Side-chain replacements in a minibinder against a KTSC domain

The target was a KTSC domain-containing protein from Mesorhizobium. Its binding site combined aromatic side chains from several strands, one face of a helix, and adjoining loops, including the N-terminal segment.

Target sequence: MPSTAIRNIDYQPATRVLSVWFVPSGSRYDYEDVPPQVHAAFRKASAKGRFFNEHIRDRYKYHLVEQSHSS

Starting binder, 93 residues: LSEKERILRFIIALMRKYLSPATVRRLARLLRRRIRGGSGGVRRVVREARDAVKAAIDRRAAATGDEDEVREMRDDLYNFVVALHEFKMAIEQ

Modelled complex:
Amino acid sequence: MPSTAIRNIDYQPATRVLSVWFVPSGSRYDYEDVPPQVHAAFRKASAKGRFFNEHIRDRYKYHLVEQSHSS
Amino acid sequence: LSEKERILRFIIALMRKYLSPATVRRLARLLRRRIRGGSGGVRRVVREARDAVKAAIDRRAAATGDEDEVREMRDDLYNFVVALHEFKMAIEQ
């Protein structure tokens, strides 16, 4: 796998929150009101960074999820 | 390392793959100044770094006939842009 900036994603269908873990910092951001079909497409994308840039970045409200540092 | 410094380290690693050492030093210095409280201009520095790496990748892609290498370089660019966006988010928090 080429270098990647996105480590993992997760999705909560009941609240429509998409969680994205970024490789550079290790931080998690939660994106609000993401349609389930967008999450499904993101999960299937072979180039996660491209998908993020084209379909997620600057399209949804988000916030940093503060985390314990030891993980 | 702080969150901002971890992101900058990742950005520098990708810049080193494609840009001259002199250019990496210059852009890294500009980005690092934003960590230490250079509040204005982060969007411009991010754009400058993106454009420099994009131009370098475009030149290499035009010079190679290997589709797998081109795809890998394009993936590097996509991930670089994501990392720059994360840097901007962290600075603007």

The binder met this site with helices 1 and 4. All structures and effects on binding were computed, and none was measured. Each mutant was made from, and compared with, the best design so far, called the reference.

The first mutant was R6Y/Q93N. Binder R6, in helix 1, lay against target S25 and hydrogen-bonded to its backbone, while the terminal Q93 grazed target Y29 and L64. For the binder carrying this pair, predicted association was disfavored relative to the reference. Y6 only brushed target P24 and S25, and N93 only L64. The lost hydrogen bond may have mattered, but the two replacements were not separated.

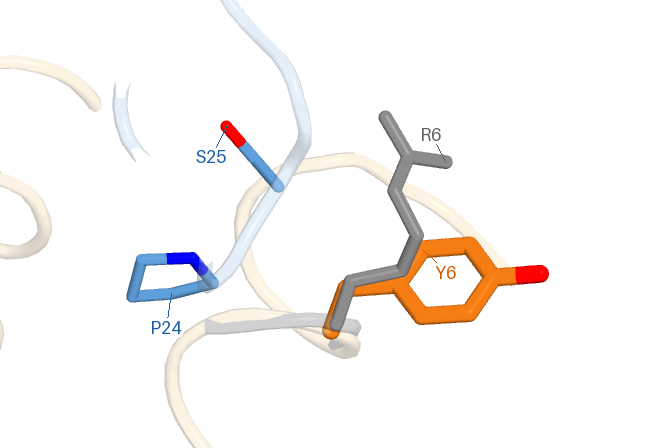
R6Y beside target P24 and S25, with the old side chain in gray, the new one in orange and target residues in blue. Throughout, dashed lines are the polar contacts of just the one model drawn; some don't hold up in repeat predictions, and the text doesn't count them.

I7L changed a helix 1 residue that rested on target P24 and S25. Grafting it onto the reference greatly loosened the predicted grip. The mutant could not be placed reliably on the target. Since leucine and isoleucine are isomers, the fit against this loop probably depended on where the side chain branched.

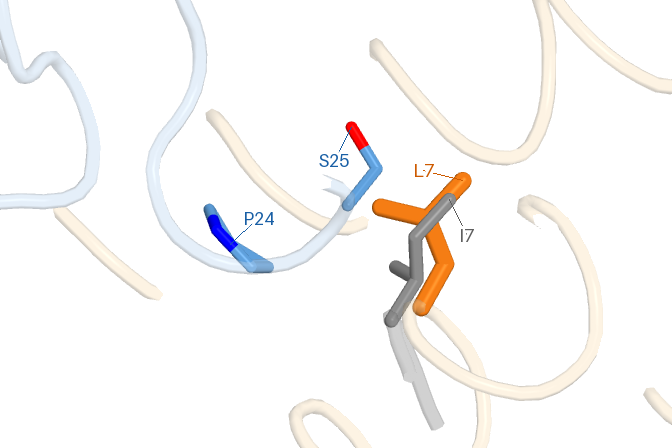
I7L beside target P24 and S25.

In F10Y/R34L, the helix 1 phenylalanine had covered target A5, V23 and P24, whereas R34, in helix 2, had no lasting target contact. In terms of predicted binding, the pair was a step backward. Y10 retained only P24. A hydroxyl may have been unwelcome on this nonpolar patch, although an indirect effect of R34L could not be excluded.

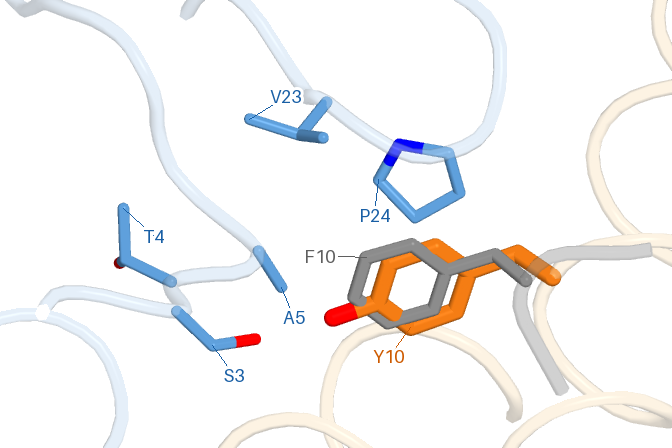
F10Y with target S3, T4, A5, V23 and P24.

A90V enlarged a helix 4 residue at the edge of target Y29. In the computed comparison, the advantage went to the reference. V90 made the same glancing contact, so the contacts did not explain the loss; valine's lower helix propensity was one possible cause.

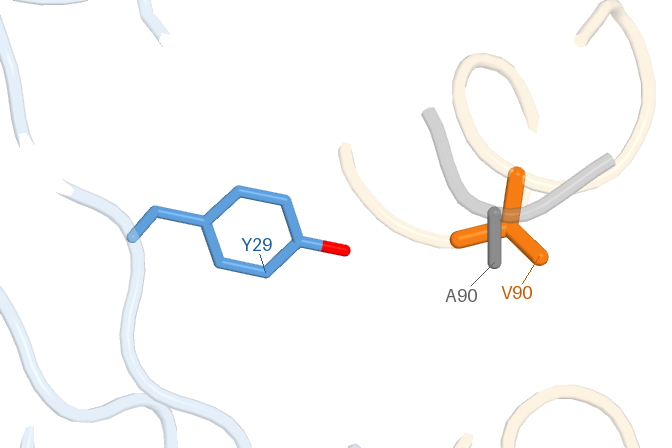
A90V beside target Y29.

D76S/V82I altered helix 4, where D76 skimmed target S3 and V82 sat among target A5, F22, G49 and F52. The mutant's predicted association was on par with that of the reference, which was retained. S76 had no steady contact, while I82 kept valine's partners and added target I6 and N53. The pocket apparently had room for another methyl group, but the pair brought no net benefit.

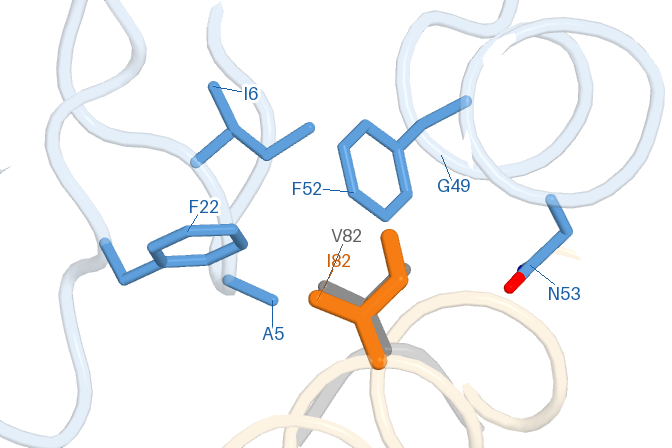
V82I among target A5, I6, F22, G49, F52 and N53.

M89A shortened a helix 4 side chain nestled against target F22, Y29 and Y62. This replacement sharply weakened the modelled grip, and no dependable arrangement of the complex emerged. Methionine's flexible, sulfur-containing chain fits well against aromatic rings, and alanine was presumably too short to reach them.

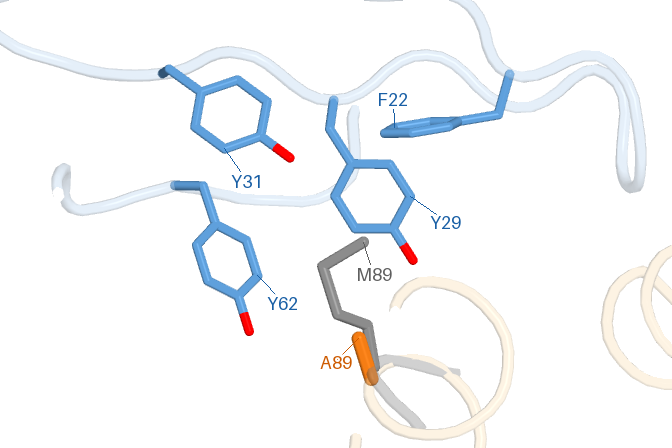
M89A laid onto the earlier design's pose, with target F22, Y29, Y31 and Y62.

L14T/V82L combined a change at L14, which grazed target S3 from helix 1, with another at the valine seated among target A5, F22, G49 and F52. For predicted binding, this was a large step backward, and the binder's position became uncertain. Leucine may have fitted the pocket less well than the β-branched valine and isoleucine, or threonine may have unsettled helix 1.

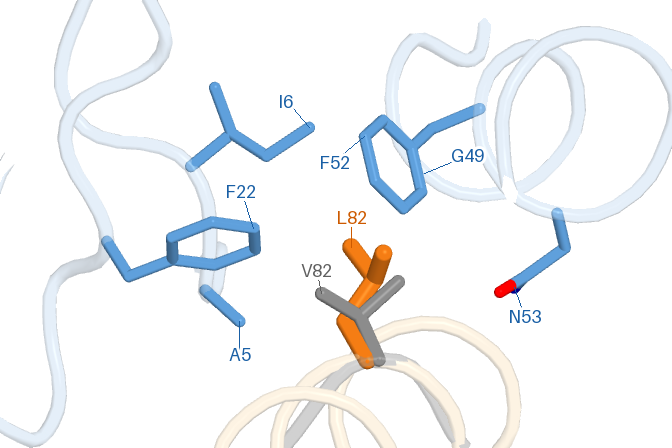
V82L with target A5, I6, F22, G49, F52 and N53.

Y78R/M89L replaced two helix 4 residues. Y78 lay against target G49 and R50, its backbone hydrogen-bonded to target N53, and M89 occupied the target's aromatic cluster. The predicted advantage lay with the reference by a wide margin. No reliable bound structure was obtained. Arginine could have been repelled by target R50, and leucine could have lacked methionine's reach, but neither effect was isolated.

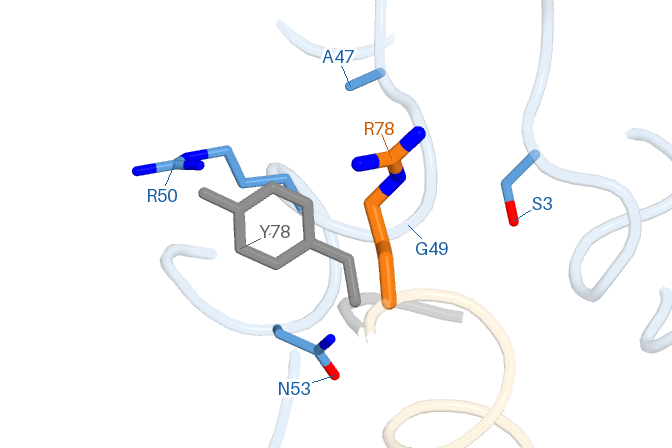
Y78R with target S3, A47, G49, R50 and N53.

In D76H/H85F, the aspartate had lightly touched target S3, and H85, in helix 4, had leaned on target F52 and R57. Association was predicted to be less favorable than for the reference. H76 made no persistent contact, and F85 kept both of histidine's neighbors. The contacts offered little explanation, though a polar residue may have been preferable near the charged R57.

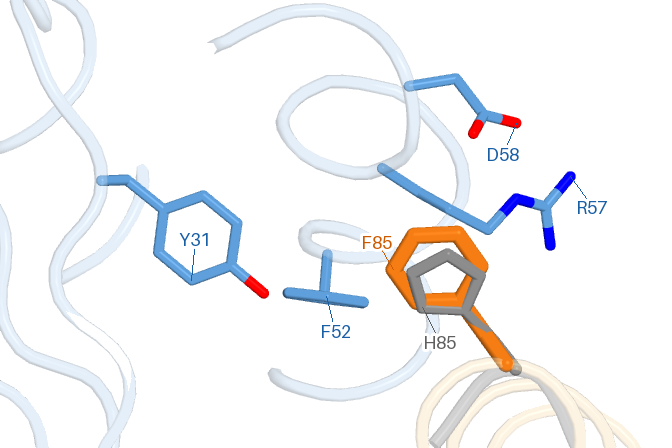
H85F with target Y31, F52, R57 and D58.

F10W enlarged the ring that covered target A5, V23 and P24. Grafting it onto the reference improved the predicted grip, and this mutant became the new reference. W10 lay on A5 and P24 but no longer on V23. The gain therefore did not come from extra partners; the broader indole may have covered the remaining nonpolar surface more fully.

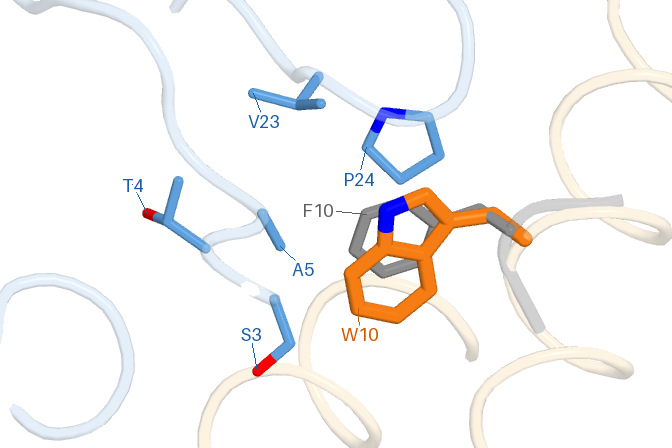
F10W with target S3, T4, A5, V23 and P24.

R6L/D75V removed the arginine bonded to the backbone of target S25 and a helix 4 aspartate that brushed target A47. In terms of predicted binding, it was neither a gain nor a loss, and it was not kept. L6 rested against S25, and V75 grazed target S3. The arginine's hydrogen bond thus appeared dispensable, at least in this combination.

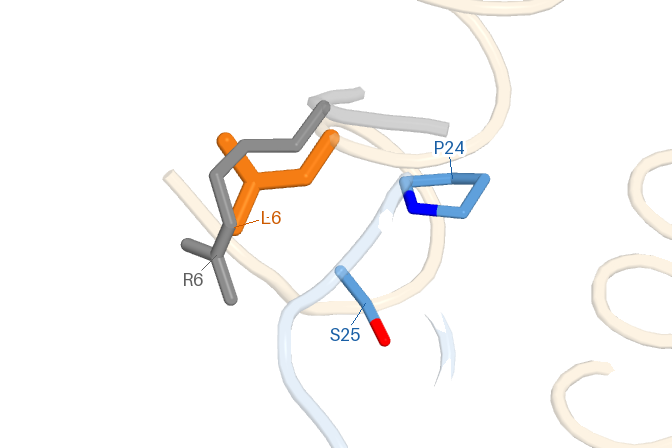
R6L beside target P24 and S25.

M89Q put an amide in place of the methionine lying against target F22, Y29 and Y62. The computed comparison went heavily in favor of the reference, and the mutant had no trustworthy placement. Glutamine is nearly as long as methionine, which suggested that the cluster required nonpolar character as well as reach.

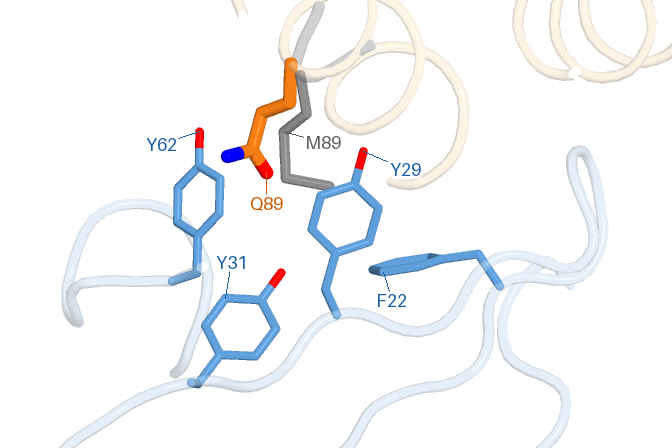
M89Q superimposed on the earlier design's pose, with target F22, Y29, Y31 and Y62.

H85N introduced a smaller polar residue where histidine met target F52 and R57. For this binder, predicted association was favored over the reference, and H85N was carried forward with F10W. N85 kept only R57, but binder E3 now reached target L64, and binder K88 formed a salt bridge with target D58. The smaller side chain may have let the binder settle into these interactions.

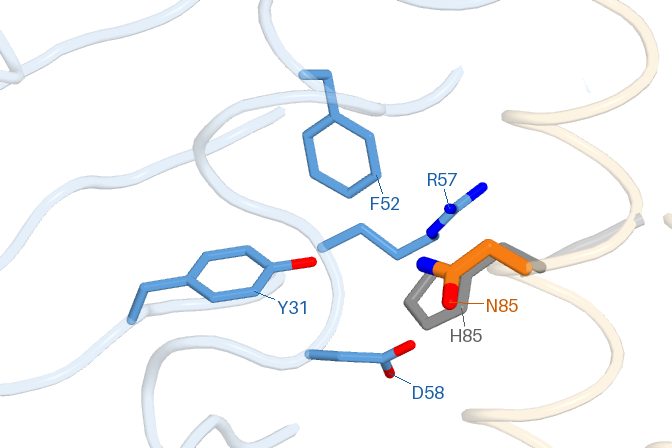
H85N with target Y31, F52, R57 and D58.

E72D/Y78D changed E72, a helix 4 residue without a steady partner, and Y78, which lay against target R50 and bonded through its backbone to target N53. Adding the pair tightened the modelled grip, and both replacements entered the reference. D72 met target P2, while D78 preserved both of tyrosine's interactions. A negative charge near R50 and the new P2 contact were each plausible contributors, and neither could be credited alone.

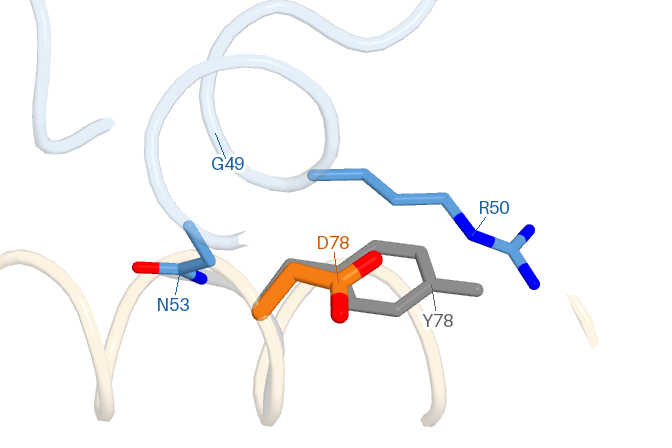
Y78D with target G49, R50 and N53.

R6S shortened the arginine that lay along target S25 and bonded to its backbone. Predicted binding neither rose nor fell appreciably, so the reference stood. S6 only skimmed target P24 and S25. This single replacement suggested that the arginine contributed little, and that the earlier R6Y/Q93N loss may have had some cause other than the missing hydrogen bond.

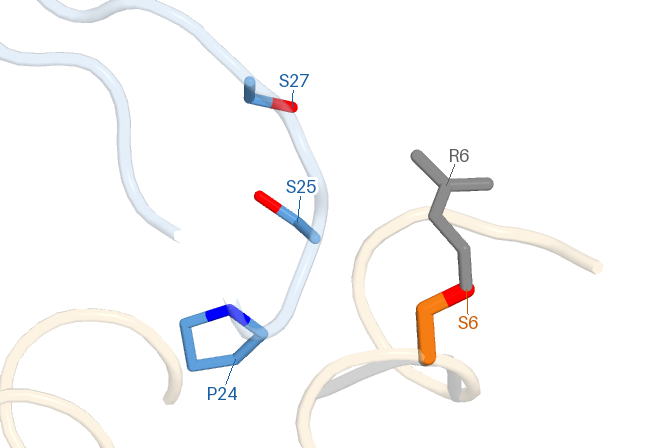
R6S beside target P24, S25 and S27.

F80L/M89P altered F80, in helix 4 but without lasting target contact, and the methionine that engaged target F22, Y29 and Y62. The predicted advantage went to the reference. P89 merely grazed Y62, and L80 found no steady partner. Binder A83 gained contact with target P24, but N79 lost its hydrogen bond to the backbone of target A5, and V82 lost contact with target I6. Proline probably both vacated the cluster and distorted the helix, although F80L may have contributed.

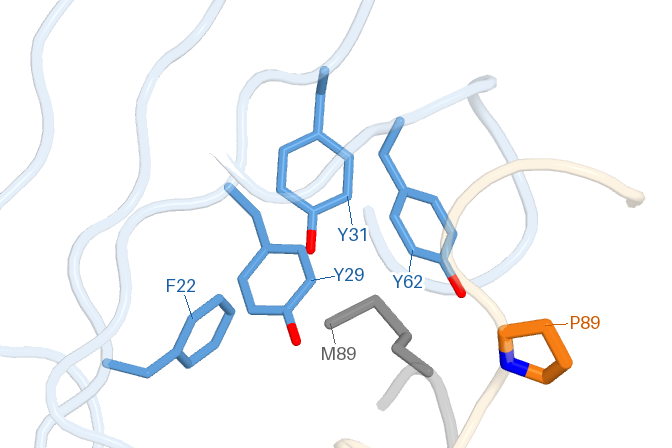
M89P with target F22, Y29, Y31 and Y62.

D78N neutralized the aspartate that touched target R50 and bonded through its backbone to target N53. Predicted association was on par with the reference, and D78 was retained. N78 kept both interactions and added a hydrogen bond to N53. Either the negative charge mattered little, or the new bond made up for its removal.

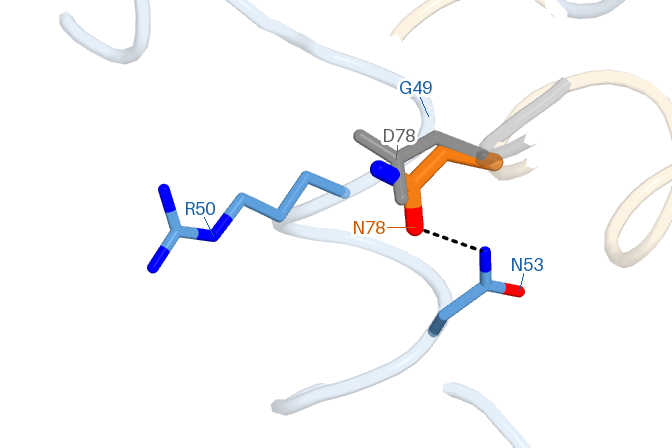
D78N with target G49, R50 and N53.

The best design carried F10W/E72D/Y78D/H85N. Its interface was modelled with confidence, and its predicted binding was far better than that of the starting binder.

Final sequence: LSEKERILRWIIALMRKYLSPATVRRLARLLRRRIRGGSGGVRRVVREARDAVKAAIDRRAAATGDEDEVRDMRDDLDNFVVALNEFKMAIEQ

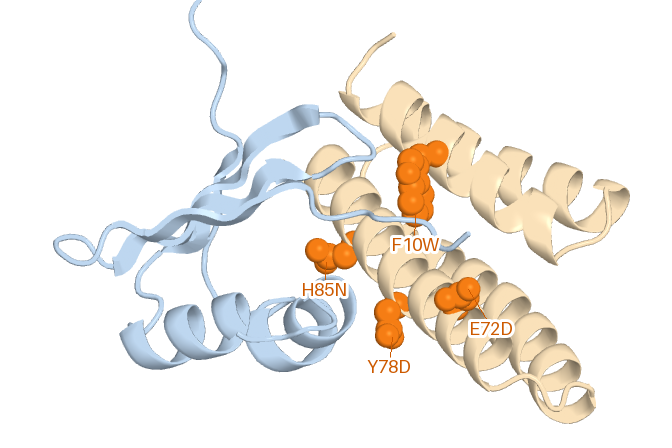
The final complex, with the target in pale blue, the binder in pale orange and side chains that differ from the start as orange spheres.

Overall, the predictions favored nonpolar anchors of particular shapes. On binder helix 4, these were methionine at 89, against target F22, Y29 and Y62, and valine or isoleucine at 82, in the pocket around target A5, F22 and F52. On helix 1, they were isoleucine at 7, against target P24 and S25, and tryptophan at 10, over target A5 and P24.

Around these anchors, the predictions favored small polar residues: asparagine at 85 beside target R57, and aspartate or asparagine at 78 beside target R50, accompanied by aspartate at 72. Position 6 tolerated arginine, leucine or serine. The final model also had hydrogen bonds from binder N79 to the backbone of target S3 and A5, from E86 to target S25 and from E3 to target S27 and Y29, plus the salt bridge from K88 to target D58, although these binder positions were never varied.

The clearest changes to avoid, according to the predictions, were a short or polar residue at 89, leucine at 7 and, less severely, valine at 90. Leucine or proline at 89, leucine at 82, arginine at 78, phenylalanine at 85 and tyrosine at 6 or 10 were also suspect, but each was seen only alongside a second replacement.